Mutating a minibinder against a Floricoccus DUF1934 domain-containing protein

Target, possibly a single domain of the full protein: MKIKIKNIVLADGEEEVIEQIHDGQVVEKNGWIYLTYVDEEGFKNVIKLNDESLMLTRFAEQNTKMNFILGQAEATIMTPVGVQFLTTDTSRFEKNGNHVKIDYSLNQNNFKFADYKLEIGFDL

Starting binder, 66 residues: MRSRKRKRIIQEAVEIYNKYKDKNEEVKNLIVEAFAILEILGQLSDERFVEILRRYIDRAREVLRQ

In silico complex, binder last:
Amino acid sequence: MKIKIKNIVLADGEEEVIEQIHDGQVVEKNGWIYLTYVDEEGFKNVIKLNDESLMLTRFAEQNTKMNFILGQAEATIMTPVGVQFLTTDTSRFEKNGNHVKIDYSLNQNNFKFADYKLEIGFDL
Amino acid sequence: MRSRKRKRIIQEAVEIYNKYKDKNEEVKNLIVEAFAILEILGQLSDERFVEILRRYIDRAREVLRQ
């Protein structure tokens, strides 16, 4: 089972595009879809989603977790300068079959970081 | 295995953060933003990682010159 993840970062007038393809598993249970894979650093990732929301958790010694739903949600990101508590501001959440498109920004204490586009496809 | 270049630039960013986190909010935020973006992008080559982090460090140092 292939899980395709495309990240686009729009910062400083520049666009950075990273595409990744993972071998993983797709499970549907009680109206939720779970995508699981192990990344190149050996950490387990779980993406839990339905038609309206998506939560990504990367399992390491301390977890990174990102929530996406139209409007504001919470993100916890592990960094070399410690755990950071951020807010996602999602302006677009679209799920069409097995393809999800999310447009969002990250904020901390009224400071806006970048704008992001996240696309996730599964079924290949 | 991570390169020496990647380890050195991470330490440079951490040192800037520790020195200025209580003195300059914009510099603090730039370093946090850099590490957040790098975590979100994930599995970057060492070269791309260093390139992105260097841009944020350079912006932080420019702020300090103003």

The site lay mostly on the target's strands. Binder helix 2 rested against a largely hydrophobic surface that included target V9, I18, M66, I77, F113 and Y116, while helix 1 covered the target's P80 and V81 loop. Binder arginines reached target D12, E16 and E41. All structures and binding changes here were computational predictions, and none was observed in an experiment.

Each mutant was made from the best design up to that point, which I call the template, and compared with it.

The first mutant combined A36P and R55Y. Binder A36, in helix 2, lay against target F113, and R55, in helix 3, formed a salt bridge with target E16. Versus the template, this mutant was predicted to bind far worse. The proline touched target L86 and F113, the tyrosine found no lasting partner, and the binder shifted on the site. Proline may have distorted the helix, since it cannot donate a backbone hydrogen bond, but the lost salt bridge could also have contributed.

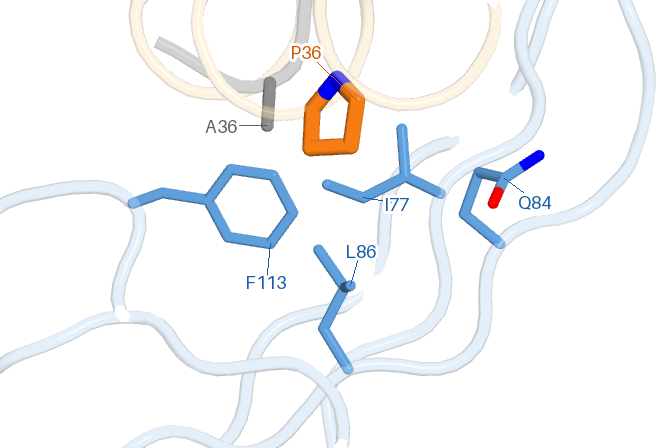
A36P near target I77, L86 and F113, with the old side chain gray, the new one orange and target residues blue. The close-ups each come from a single predicted structure, whose polar contacts are dashed; only those that persist from model to model count as bonds in the text.

R48K changed a helix 3 arginine that paired with target E16. The predicted affinity came out about level, and the template stayed. Lysine made the same salt bridge, so either positive side chain apparently served.

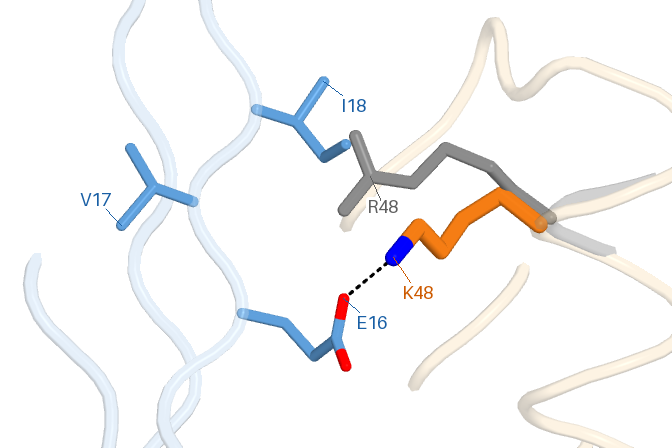
R48K beside target E16, V17 and I18.

E33L and L41Y both fell in helix 2, where binder E33 touched target F113 and L41 sat on target V9 and I18. The modelled interaction lost a great deal of strength. L33 touched target A11 and F113, while Y41 moved to target I5, N7 and Q20. Binder I37 lost target Y116, and binder I40 lost target I77 and L106. The larger tyrosine may have disturbed the neighboring packing, though its effect could not be separated from that of E33L.

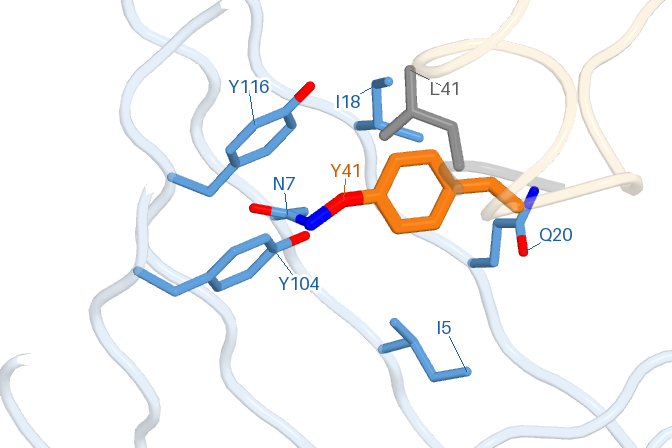
L41Y among target I5, N7, I18 and Q20, with the old binder overlaid on the new pose.

Q11E came with N29R. Binder Q11, in helix 1, had no stable target contact, and N29, in helix 2, leaned on target F111. After these mutations, the predicted affinity was about the same, and neither was kept. E11 remained unengaged and R29 still lay against target F111, which probably explained the tolerance.

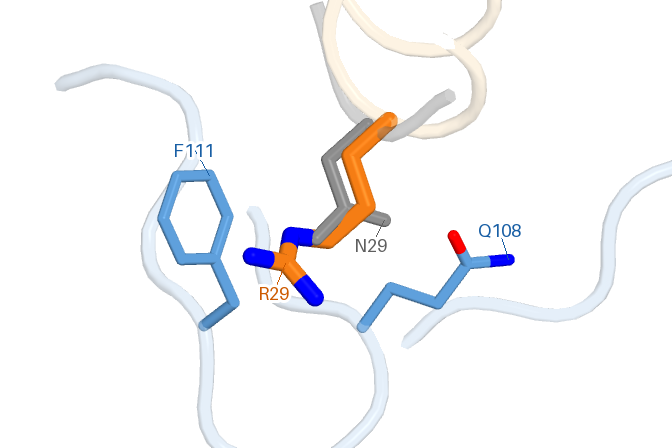
N29R next to target Q108 and F111.

R2Q replaced an arginine in the binder's N-terminal loop that formed a salt bridge with target E41. In this mutant, the computed binding strength was essentially preserved. Glutamine held no persistent contact, suggesting that a charge pair at the end of the chain had been worth little.

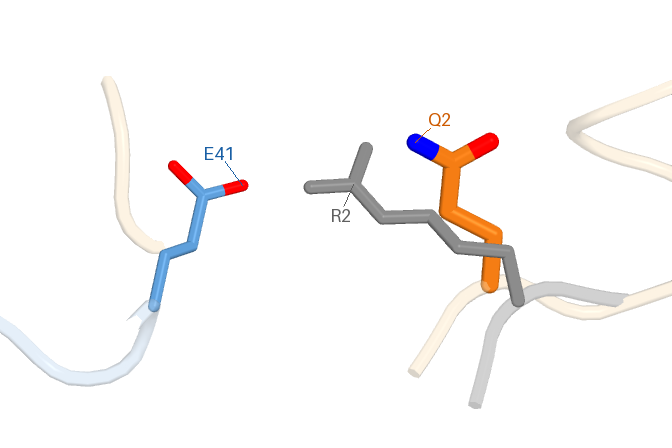
R2Q and target E41.

E39D shortened a helix 2 glutamate that paired with target R58, hydrogen bonded to target T64 and touched target I77. The mutant was predicted to bind about as well as the template. Aspartate kept only the salt bridge. Binder I40 lost target I77 and L106 while binder I37 gained target A114, so the changes may have been minor or offset one another.

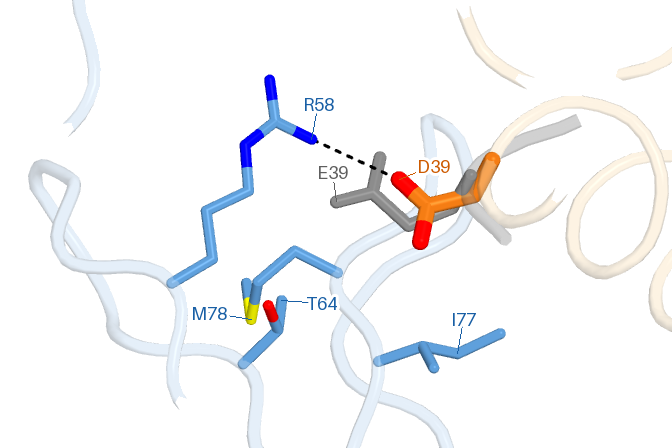
E39D with target R58, T64 and I77.

Y17M was paired with G42S. Binder Y17, in helix 1, rested on target V81, and G42, in the loop after helix 2, only grazed target Q20. The result was a large loss of predicted affinity. Both new residues kept those contacts, although binder E39 lost its hydrogen bond to target T64 and binder I40 lost target L106. That hardly explained so large a drop. Glycine may have allowed a turn that serine strained, or the aromatic ring may have mattered.

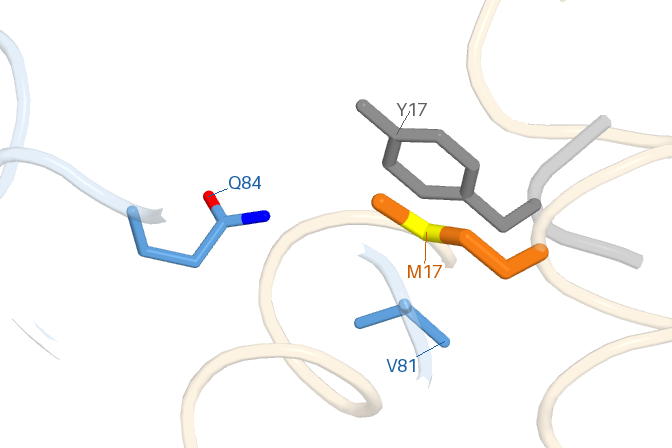
Y17M beside target V81 and Q84.

Q43Y and I52L changed a binder loop residue lying against target Q20 and E40, and a helix 3 residue that brushed target E16. The modelled interaction kept roughly the template's strength. Y43 still touched target E40 and made a backbone hydrogen bond with target Q20, while L52 had no regular partner. Binder R48 gained a hydrogen bond to the target V17 backbone, but the added bonds apparently brought little, and the starting design remained the template.

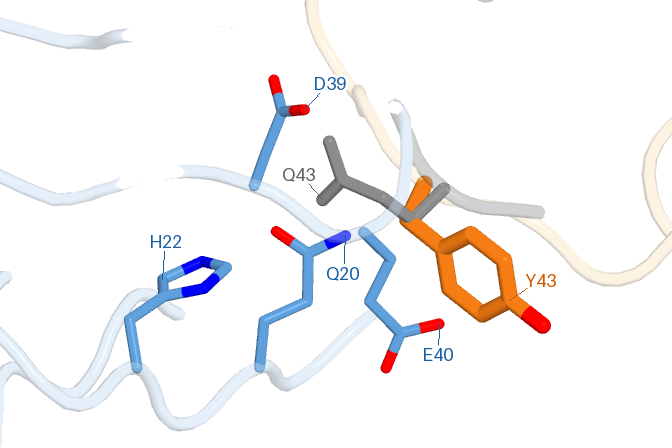
Q43Y near target Q20, H22, D39 and E40.

E51R reversed the charge of a helix 3 residue that had no stable contact with the target. After this mutation, the predicted affinity was higher, and the mutant became the template. R51 formed a salt bridge with target E16. Binder I37 also picked up target A114, binder R48 bonded to the target V17 backbone, and binder R55 reached target E14, although binder I40 lost target L106. Replacing a negative charge with a positive one probably suited this acidic stretch of the target.

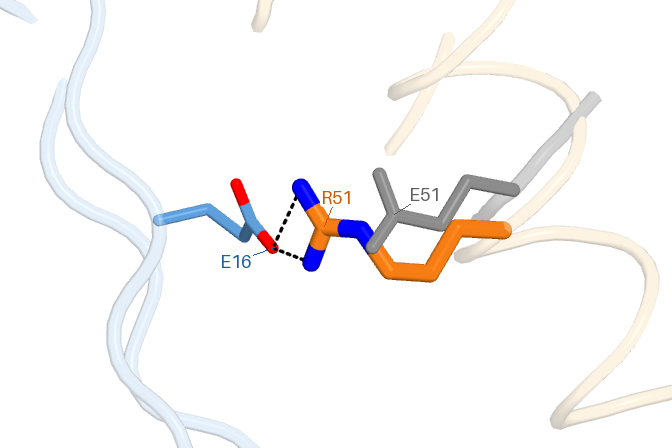
E51R and target E16.

R48K and R51K together replaced helix 3 arginines that paired with target E16, with R48 also bonding to the target V17 backbone. In the double mutant, the computed interaction was weakened. Both lysines kept their salt bridges and K48 touched target I18, but the backbone bond disappeared, as did the contacts of binder I37 with target A114 and binder R55 with target E14. Charge alone seemed insufficient, perhaps because arginine's broad guanidinium group offers more ways to hydrogen bond. The earlier tolerance of R48K pointed toward position 51, though that was on a different template.

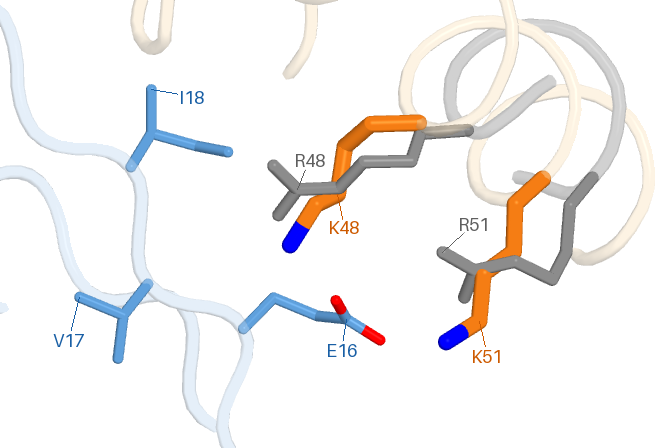
R48K and R51K beside target E16, V17 and I18.

E33R altered a helix 2 glutamate that, in this template, touched target F113 and hydrogen bonded to the target A114 backbone. Versus the template, it was predicted to bind worse. Arginine paired with target D12, touched target F111 and F113, and bonded to the F113 backbone. However, the bond to target A114 was gone, binder I37 lost that residue too, and binder Q43 lost target Q20. The original arrangement around target A114 may have been worth more than the new contacts.

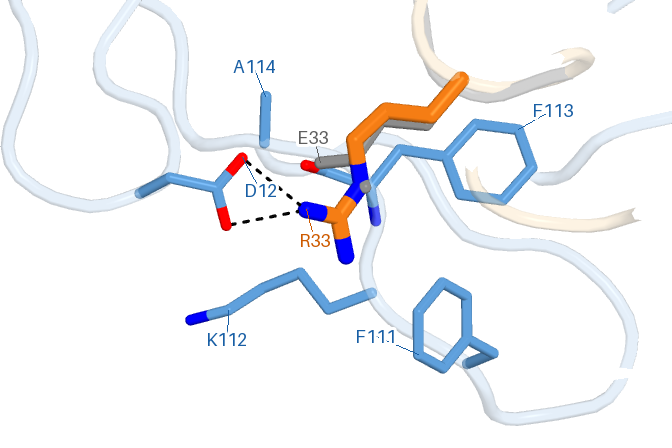
E33R among target D12, F111, F113 and A114.

R59D put an acid in place of the helix 3 arginine that paired with target D12. The predicted affinity was roughly on par with the template's. D59 sat near the like charge of target D12, and binder R55 lost target E14. Tolerance of even a charge reversal suggested that this pairing mattered little, perhaps because water screened it.

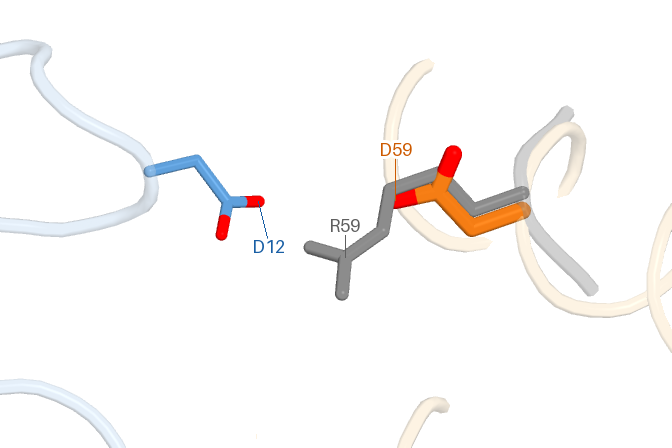
R59D and target D12.

E33I placed a branched hydrophobic residue where the binder's glutamate met target F113 and the A114 backbone. The modelled interaction lost strength against the template. Isoleucine touched target F111 and F113, but its side chain could not hydrogen bond, and binder I37 again lost target A114. Two very different replacements had now given similar results, supporting the idea that glutamate helped seat the helix there.

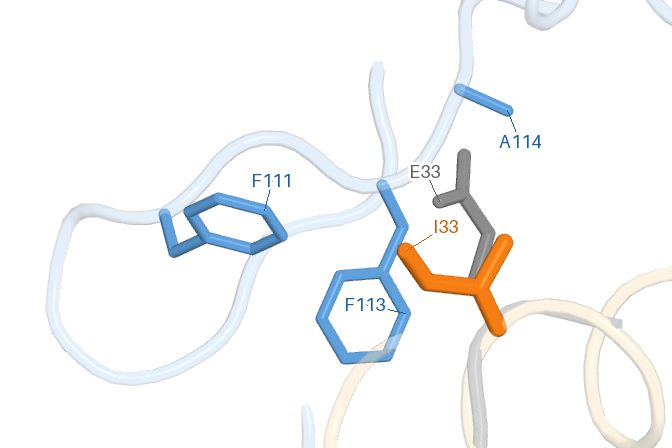
E33I with target F111, F113 and A114.

Y56N removed a helix 3 ring that only skimmed target A11 and D12. Afterward, the expected affinity was about the same, and the E51R design remained the template. Asparagine made no consistent contact, and binder R55 lost target E14. The ring had presumably contributed little to the interface.

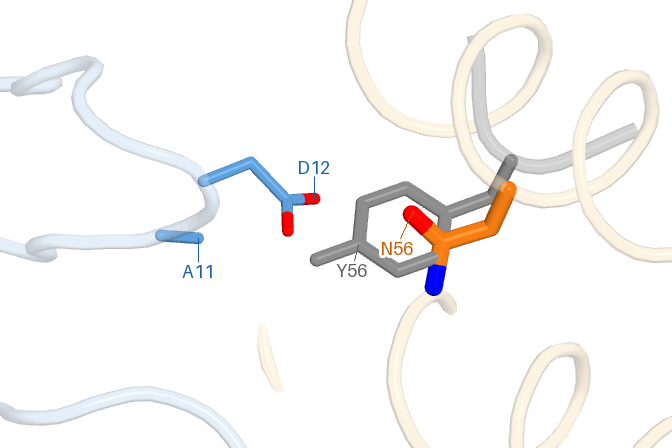
Y56N near target A11 and D12.

A36L and E39I were made together in helix 2. Binder A36 was by now only just within reach of target I77, L86 and Y116, while E39 paired with target R58 and touched target I77. In this mutant, the predicted interaction was strengthened, and both mutations joined E51R in the template. L36 nestled against target I77, L86 and F113, and I39 against target I77 and T79. Fuller hydrophobic packing probably outweighed losing the salt bridge and binder R55's contact with target E14. Neither mutation was tried alone, so the credit belonged to the pair.

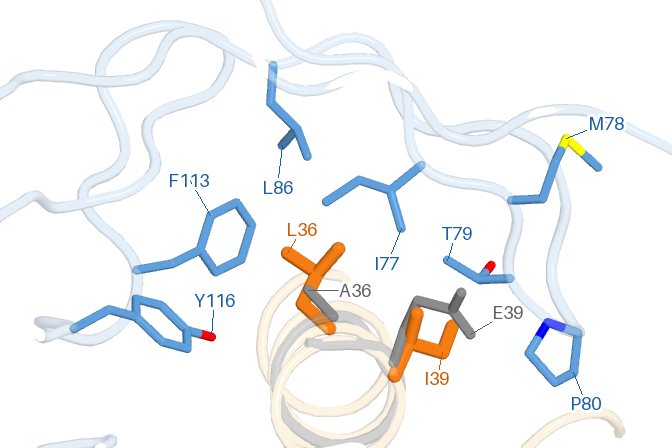
A36L and E39I among target I77, T79, L86 and F113.

E33K came with L41G. Binder E33 touched target F113 and A114 and bonded to the latter's backbone, while L41 lay across target N7, V9, E16 and I18. This mutant was predicted to bind worse than the template. K33 paired with target D12 and kept target F113, but G41 scarcely reached target I18 and Q20. Binder I39 and I40 both lost target I77, and I40 also lost target M66. A new hydrogen bond from binder Y56 to target D12 evidently did not compensate. The missing leucine side chain and the missing glutamate were both plausible causes.

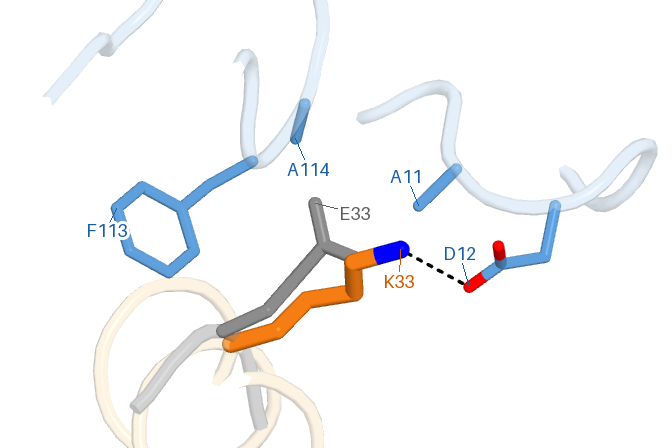
E33K near target A11, D12, F113 and A114.

R48E and R59K both changed helix 3. Binder R48 engaged target E16, I18 and the V17 backbone, and R59 paired with target D12. The prediction showed no clear gain or loss of affinity. K59 kept its salt bridge, whereas E48 only brushed target I18. Binder R55 now paired with target E16, and binder I40 made a backbone hydrogen bond with target N7, so other residues may have covered for the lost arginine.

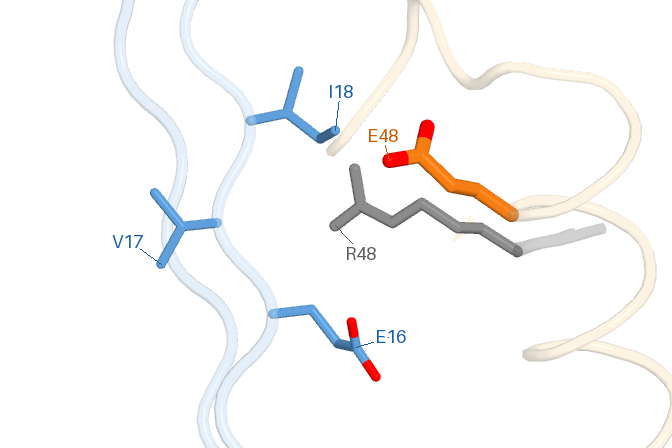
R48E beside target E16, V17 and I18.

R59K was also made alone, replacing the binder arginine paired with target D12. After this swap, the computed affinity was essentially unchanged. Lysine retained the salt bridge, a conservative result at a position that had already seemed indifferent to charge.

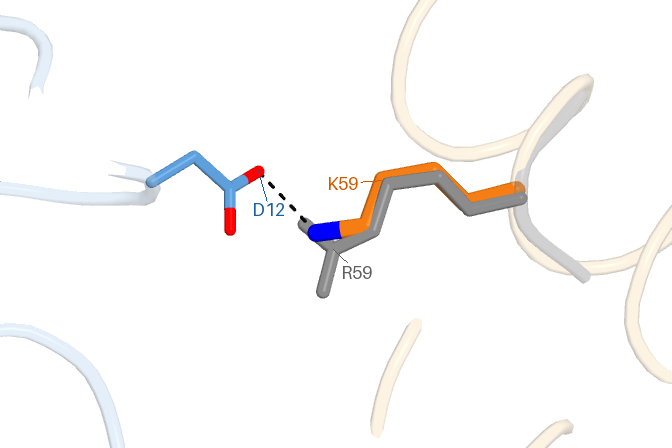
R59K and target D12.

Y17F and R59V changed the helix 1 tyrosine resting on target V81 and the helix 3 arginine paired with target D12. The modelled interaction held about the template's strength, and neither mutation was kept. F17 still rested on target V81, while V59 had no lasting contact. Both the tyrosine hydroxyl and that salt bridge appeared dispensable.

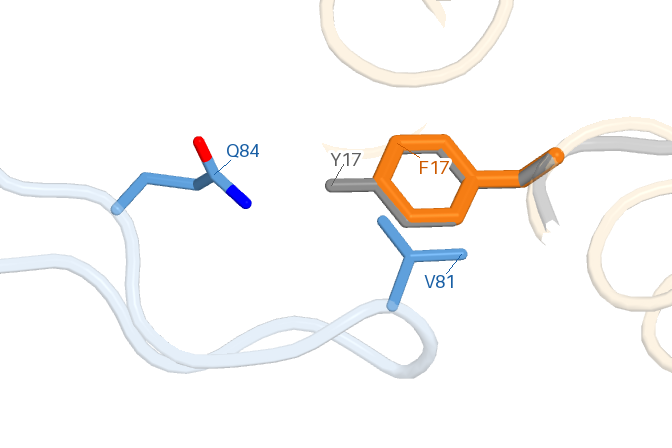
Y17F next to target V81 and Q84.

The best design overall carried A36L, E39I and E51R. It was predicted to bind better than the starting design, and its interface was modelled with confidence.

Final binder: MRSRKRKRIIQEAVEIYNKYKDKNEEVKNLIVEAFLILIILGQLSDERFVRILRRYIDRAREVLRQ

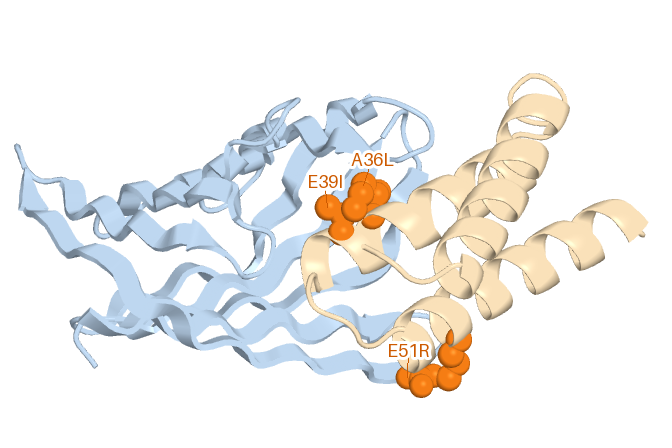
The whole final complex, with the target pale blue, the binder pale orange and the A36L, E39I and E51R side chains as orange spheres.

Taken together, the predictions favored a well-filled hydrophobic face on binder helix 2. L36 and I39, as a pair, covered target I77, T79, L86 and F113, alongside binder V32, F35, I37, I40 and L41. Helix 1 covered target P80 and V81, with either tyrosine or phenylalanine accepted at binder position 17. Among the polar positions, the predictions favored glutamate at binder 33, bonded to the target A114 backbone, and arginine at binder 51, facing target E16. Salt bridges from binder positions 2 and 59 seemed optional, and position 48 tolerated change when other arginines were nearby.

The clearest things to avoid were replacing binder E33 with arginine or isoleucine, and turning both R48 and R51 into lysine. Proline at binder 36, tyrosine or glycine at 41, and Y17M with G42S also deserved caution, although each was seen only in a double mutant and no single mutation among them could take the blame.